User: What does the starting design look like, and how does it sit on this domain of CheZ, a chemotaxis protein from a Chloroflexota bacterium?

Target: MNTDERSHVISQTFKSTEPGDLKDQLRTASDRLMATLDELVELETAKRSIPPGSEEFVHLAKRIEGLAQAALIHTQRQAELAEDTHQVAGTAAEVGQTIEEIPARAMEIILSEWRAAERQLQAAEPGSPAAMLANADVRRLRDEYRRAQVVAEADTGA

Starting minibinder: NYLYYLIEIFIELVKLFKSGYISKDEFMEYFEKLEKLFENSDDVDFKEEFKDFFDDVSEVIKKQ

Predicted structure:
């Protein structure tokens, strides 16, 4: 560790000790998810040759569900880690943000889309694909709005 | 139940792609695996509804 690490952040967080560790963690998580999805494909294929309702079928179905849940948790952690890396890079300011920076959308547009997603969720049948998509949109848009609000407050408080 | 987990994984992968943390090629690799898992499902109505959604989103991403 030395002044070179501070001075030479050329690609976003991916060449220095700490930012490079985050990128390696994201790559490792991506590789793990890929392997888990491959295992899921193999197990699902094997399950199709087992009589439904048998003890073997039920055991395999539970194993598959556990792996799918684990994959979701890992993917959500990847998304959180990616968001944290974006915030760290923004604080470091010198390299990655100008290359990978995504302009913040107007908060009014985000709020309008959020309200529309809530209306779609209310109109959808519970458990339907439409309800799941609308619920995912609501969660995504709430988080996007919250982040945009933090950025707007930081700009005005400066 | 299990298919709902797959949908949630797909949505999180779209978020990762939009944030720039996985490439288009990586996203398409994940998508192919998810699509195969959906094809193996016996729930025809569920597959039909989500196939259109997956195709629409993947076409948008391919144009990126």
């Amino acid at each position: 560790m030395n002044t070179d690490e501070r001075s030479h952040v050329i690609s976003q967080t991916f060449k220095s000790t700490e930012p490079g560790d985050l990128k390696d963690q994201l790559r490792t998580a991506s590789d793990r998810l890929m392997a888990t999805l491959d295992e899921l494909v193999e197990l699902e294929t094997a399950k199709r040759s087992i009589p439904p309702g048998s003890e073997e079928f039920v055991h395999l179905a539970k194993r598959i569900e556990g792996l799918a849940q684990a994959a979701l948790i890992h993917t959500q952690r990847q998304a959180e880690l990616a968001e944290d890396t974006h915030q760290v890079a923004g604080t470091a300011a010198e390299v990655g943000q100008t290359i990978e920076e995504i302009p913040a959308r107007a908060m009014e547009i985000i709020l309008s889309e959020w309200r529309a997603a809530e209306r779609q969720l209310q109109a959808a049948e519970p458990g339907s694909p439409a309800a799941m998509l609308a619920n995912a949109d609501v969660r995504r848009l709430r988080d996007e709005y919250r982040r945009a609000q933090v950025v707007a407050e930081a700009d005005t408080g400066a | 139940n299990y298919l709902y987990y797959l949908i949630e994984i797909f949505i999180e992968l779209v978020k990762l792609f939009k944030s720039g943390y996985i490439s288009k090629d990586e996203f398409m690799e994940y998508f192919e695996k998810l699509e195969k898992l959906f094809e193996n499902s016996d729930d025809v109505d569920f597959k039909e509804e989500f196939k259109d959604f997956f195709d629409d989103v993947s076409e948008v991403i391919k144009k990126q």

Advisor: The binder lays two helices against a helical face of the target. Its first helix follows target residues I64 to Q78, its second runs from S30 to E44, and binder Y21, in the loop between them, reaches target A82 and H86. All structures and outcomes here come from comparing computed predictions, and none is measured.

User: What does D42->E do in the first trial?

Advisor: Binder D42, in a loop, forms a salt bridge with target R48. With glutamate, the design is about as likely to bind, by the model. E42 finds no steady partner, but the pose shifts and binder E8 pairs with target R147, perhaps compensating. The parent sequence stays unchanged.

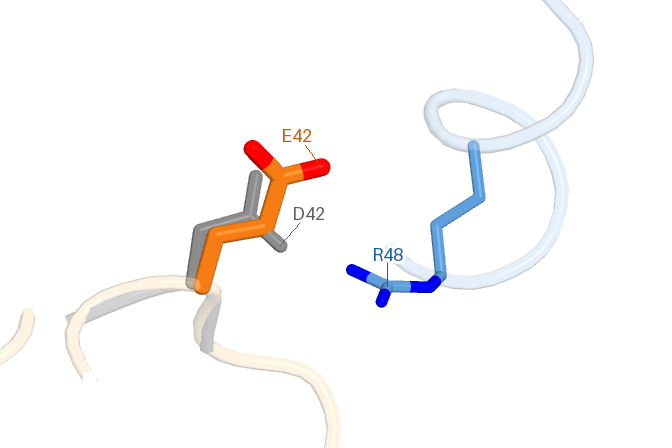
D42->E near target R48, with the old side chain gray, the new one orange and target residues blue. Here and below, any dashes link polar atoms that lie close in one sampled model; the description keeps to bonds found in a majority of the models.

User: And Y2->H?

Advisor: Binder Y2 rests against target I64 and A68. The predicted chance of binding holds level. Histidine keeps I64 and trades A68 for a hydrogen bond to target E44, apparently an even exchange. It is not adopted.

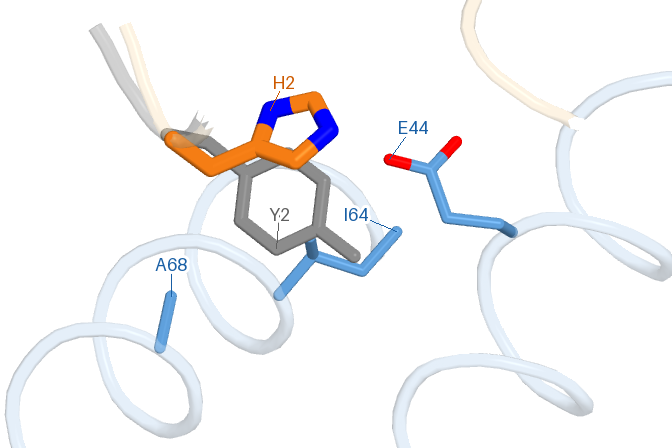
Y2->H with target E44, I64 and A68.

User: Binder L34, in the second helix, only grazes target L37. What about L34->P?

Advisor: By the model, the variant is far less likely to bind, and it has no reliable placement. Proline lacks the backbone NH that a helix needs, so it probably distorts this one.

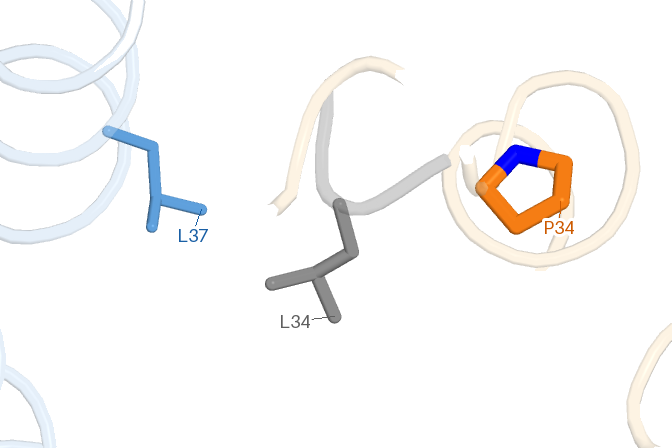
L34->P beside target L37.

User: How does L37->Y fare?

Advisor: The binder's L37 nestles against target L40, V41 and E44. The mutation makes binding less likely in the model, leaving the pose uncertain. Tyrosine may be too bulky for a patch that suits leucine.

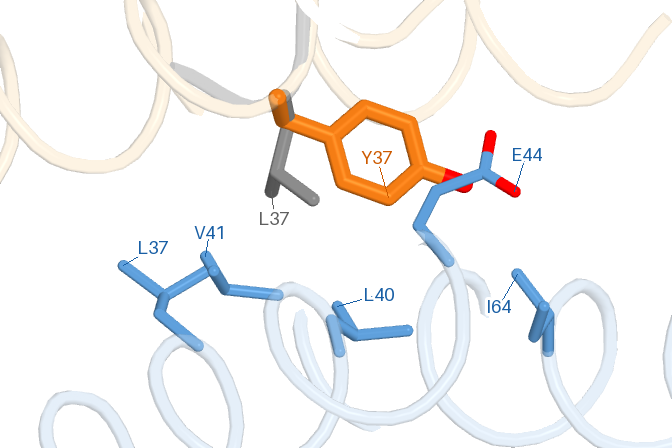
L37->Y among target L37, L40, V41, E44 and I64.

User: What if binder Y2, on target I64 and A68, changes by Y2->N?

Advisor: Predicted binding becomes less likely, and no dependable pose emerges. Since histidine is tolerated, the position may need a ring to cover target I64, which asparagine cannot offer.

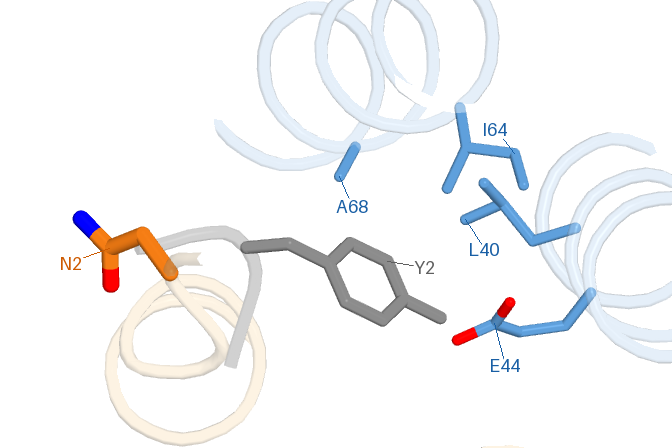
Y2->N with target L40, E44, I64 and A68.

User: What about Y5->F, L16->M, Y21->D and L37->E together?

Advisor: Binder Y5 lies on target A68, Q69 and L72, and L16 on Q78. Y21 touches target L26, A82, T85 and H86, while L37 meets L40, V41 and E44. This variant is far less likely to bind, by the model, which cannot place it with confidence. Acids replacing two packing residues are plausible culprits, especially near target E44, but no mutation is isolated.

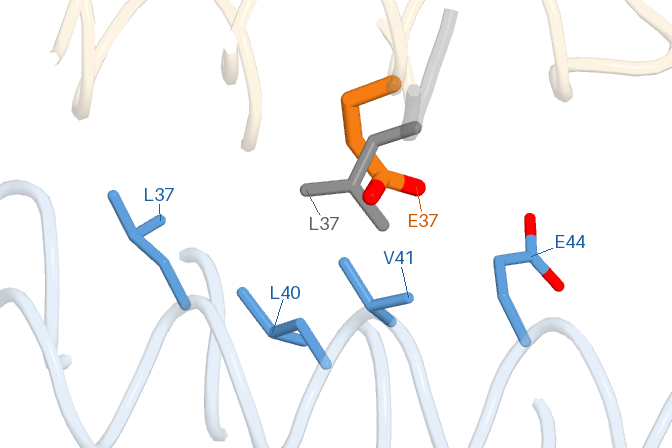
L37->E with target L37, L40, V41 and E44.

User: Binder N40 hydrogen-bonds through its backbone to target R48. What does N40->E change?

Advisor: The modelled likelihood of binding is much the same. The backbone bond survives, as it needs no particular side chain. E40 sits near the like-charged target E44, possibly offset by binder K18 reaching target I99 in the shifted pose. The parent sequence stands.

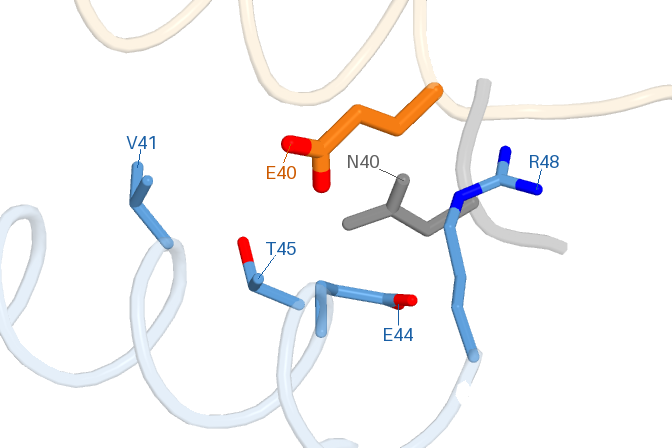
N40->E with target V41, E44, T45 and R48.

User: How about I9->K, E26->Q, K33->Q and L34->Y?

Advisor: Binder I9 touches target A71 and L72, E26 has no stable partner, and L34 brushes target L37. K33 lies along target M34 and L37 and forms a salt bridge with D38. The model finds the combination far less likely to bind and gives no trustworthy pose. Losing that bridge or pushing lysine into a nonpolar patch could each contribute.

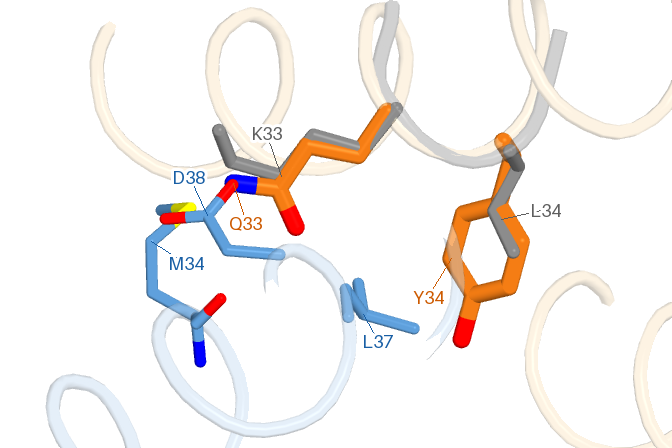
K33->Q and L34->Y with target M34, L37 and D38.

User: And Y2->H paired with E12->D?

Advisor: Binder Y2 covers target I64 and A68, and E12 lies against T75 and Q76. The pair is less likely to bind, by the model, with an unsettled pose. Y2->H alone is neutral, so suspicion falls on aspartate, which is shorter and less helix-friendly than glutamate, or on the combination.

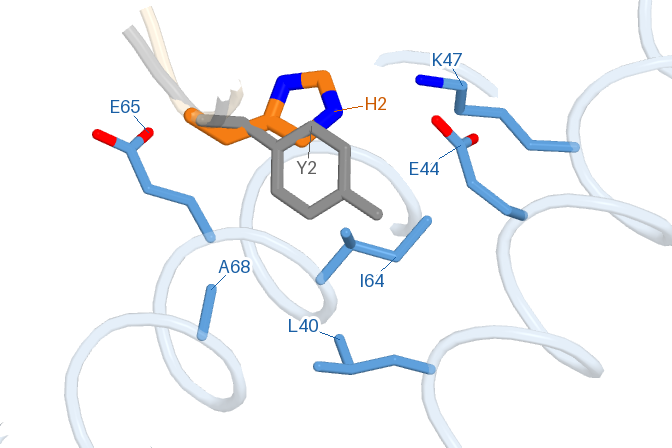
Y2->H with target L40, E44, K47, I64, E65 and A68.

User: What happens with E12->I and K18->A?

Advisor: Binder E12 contacts target T75 and Q76, while K18 just skims I102. This design is more likely to bind, by the model, and becomes the parent sequence. In a shifted pose, I12 sits on target T75, A18 lightly brushes I99 and A104, and binder Q64 reaches I99. A nonpolar side chain may suit the threonine's methyl group better than an acid does, though the two mutations share the credit.

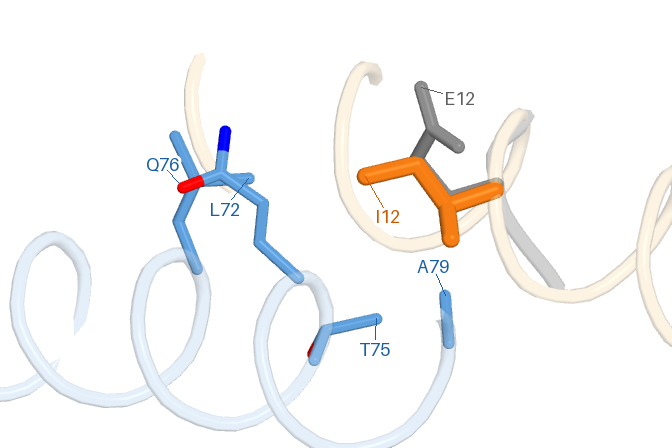
E12->I with target L72, T75, Q76 and A79.

User: Binder I9 now lies against target A71, L72 and T75. What does I9->S do?

Advisor: Binding is more likely in the model, so serine joins the parent sequence. S9 keeps T75 and hydrogen-bonds to the backbone of target L72. As the binder shifts, its Y5 bonds to target Q69, L6 meets A68 and E26 bonds to S30, while Q64 leaves I99. The smaller side chain probably lets the helices settle more snugly.

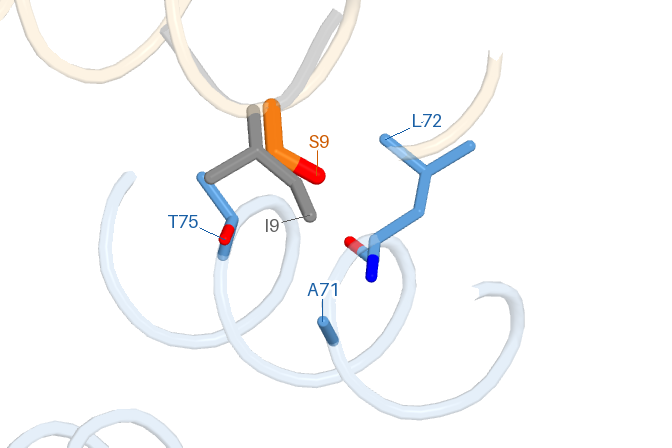
I9->S with target A71, L72 and T75.

User: What about A18->G with Y21->W?

Advisor: Binder A18 has no lasting contact, and Y21 leans on target A82 and H86. By the model, these mutations leave the design less likely to bind. W21 adds target T85 and A92, and G18 gains no partner, so the contacts do not explain the drop. Glycine may loosen the helix.

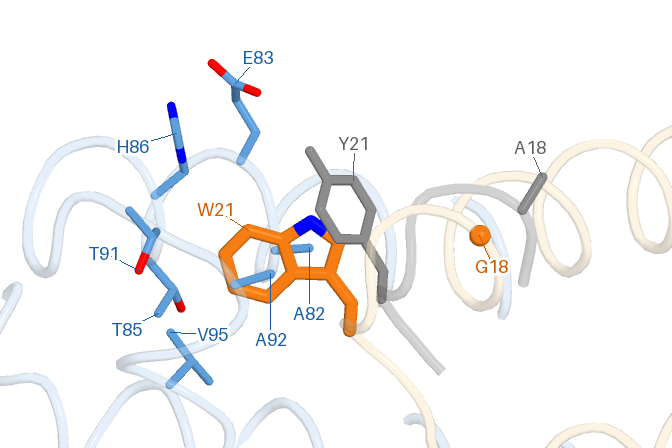
Y21->W and A18->G with target A82, E83, T85, H86, T91, A92 and V95.

User: Binder K15 has no steady partner in this parent sequence. Does K15->Y matter?

Advisor: The variant is predicted to be less likely to bind. Y15 hydrogen-bonds to target E83, but the pose moves and binder K36 loses target V41. The new bond may not repay that displacement, or the loss of a positive charge near an acid.

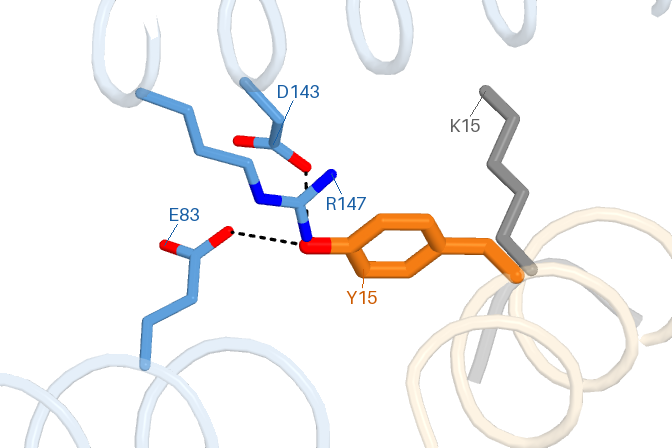
K15->Y with target E83, D143 and R147.

User: And Y2->H, E26->R, N40->L and E49->S together?

Advisor: Binder Y2 now bonds to target E44 and touches I64, E65 and A68. E26 bonds to target S30 and Q78, N40 holds R48 through its backbone, and E49 makes no regular contact. The model makes this variant more likely to bind, and it is carried forward as the parent sequence.

R26 forms a salt bridge with target D31, bonds to S30 and stretches along M34 and I99. Binder L40 keeps R48 and adds packing on E44, H2 keeps Y2's partners except A68, and S49 stays free. With the shift, binder Y21 bonds to target E83 and H86 and reaches A92. Arginine's fit beside an acid is an appealing explanation, but it is not tested alone.

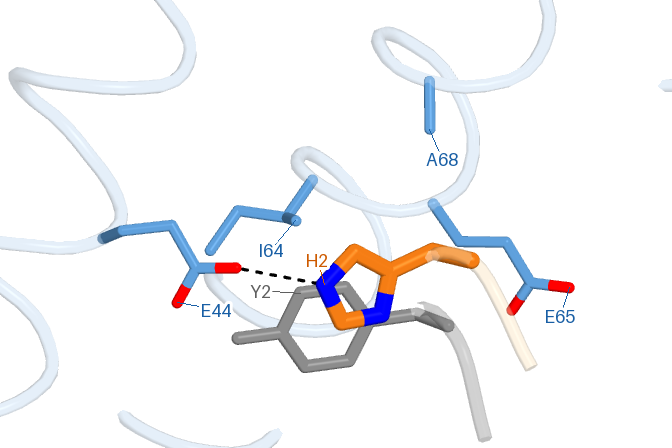
Y2->H with target E44, I64, E65 and A68.

User: What do Y21->F and L40->K do?

Advisor: Binder Y21 sits among target A82, H86, A92 and V95, bonding to E83 and H86. Binder L40 contacts target E44 and R48. The modelled chance of binding hardly moves. F21 keeps the packing without the hydrogen bonds, while K40 adds a bond to target T45, so loss and gain may cancel. Neither is kept.

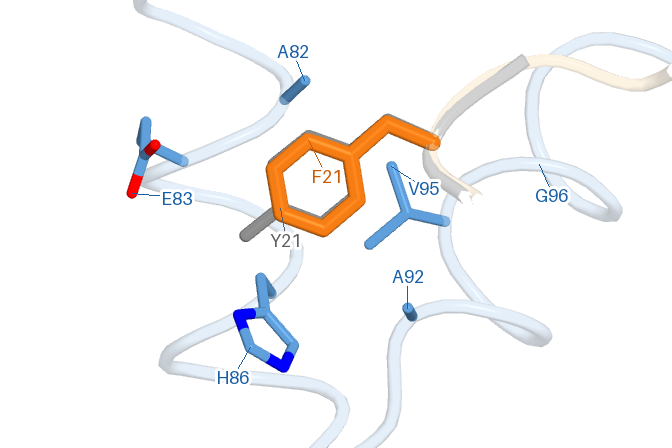
Y21->F with target A82, E83, H86, A92, V95 and G96.

User: How about I12->S, L16->D, L34->P and L40->A?

Advisor: Binder I12 rests on target T75, L16 on Q78 and A79, L34 on L37, and L40 on E44, with its backbone bonded to R48. The result is far less likely to bind, by the model, and lacks a credible pose. L34->P is very damaging alone in the starting design and could suffice, though the other mutations also remove nonpolar surface.

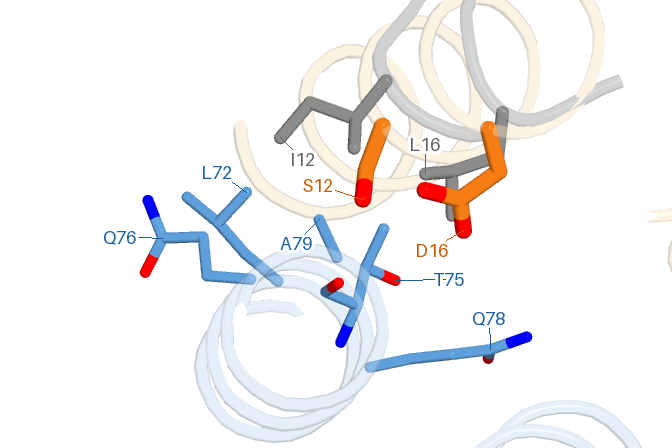
L16->D and I12->S with target L72, T75, Q76, Q78 and A79.

User: Which design comes out best, and what does this target want?

Advisor: The best carries Y2->H, I9->S, E12->I, K18->A, E26->R, N40->L and E49->S. By the model, it is far more likely to bind than the start, and its interface is predicted with confidence.

Final sequence: NHLYYLIESFIILVKLFASGYISKDRFMEYFEKLEKLFELSDDVDFKESFKDFFDDVSEVIKKQ

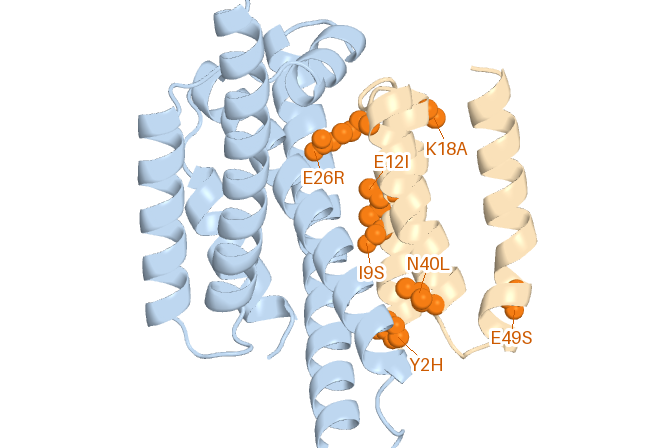
The final complex, with the target pale blue, the binder pale orange and side chains that differ from the start as orange spheres.

The predictions favor two intact helices with mostly nonpolar contacts. On the first, they favor a ring at binder position 2 near target I64, and a small serine at 9 against L72 and T75. Binder Y5, I12 and L16 cover the target from A68 to A79, and Y21 in the loop fits by A82 and H86.

On the second helix, binder Y30 covers target L33 and M34, and leucine at 37 suits target L40 and V41. Binder R26 and K33 meet the target's acidic D31 and D38, though neither pairing is tested alone. Positions 40 and 42 appear more forgiving.

The predictions argue against proline at binder position 34, asparagine at 2, and tyrosine at 15 or 37. Less certainly, since these come only in combinations, they disfavor aspartate at 12, 16 or 21 and glutamate at 37.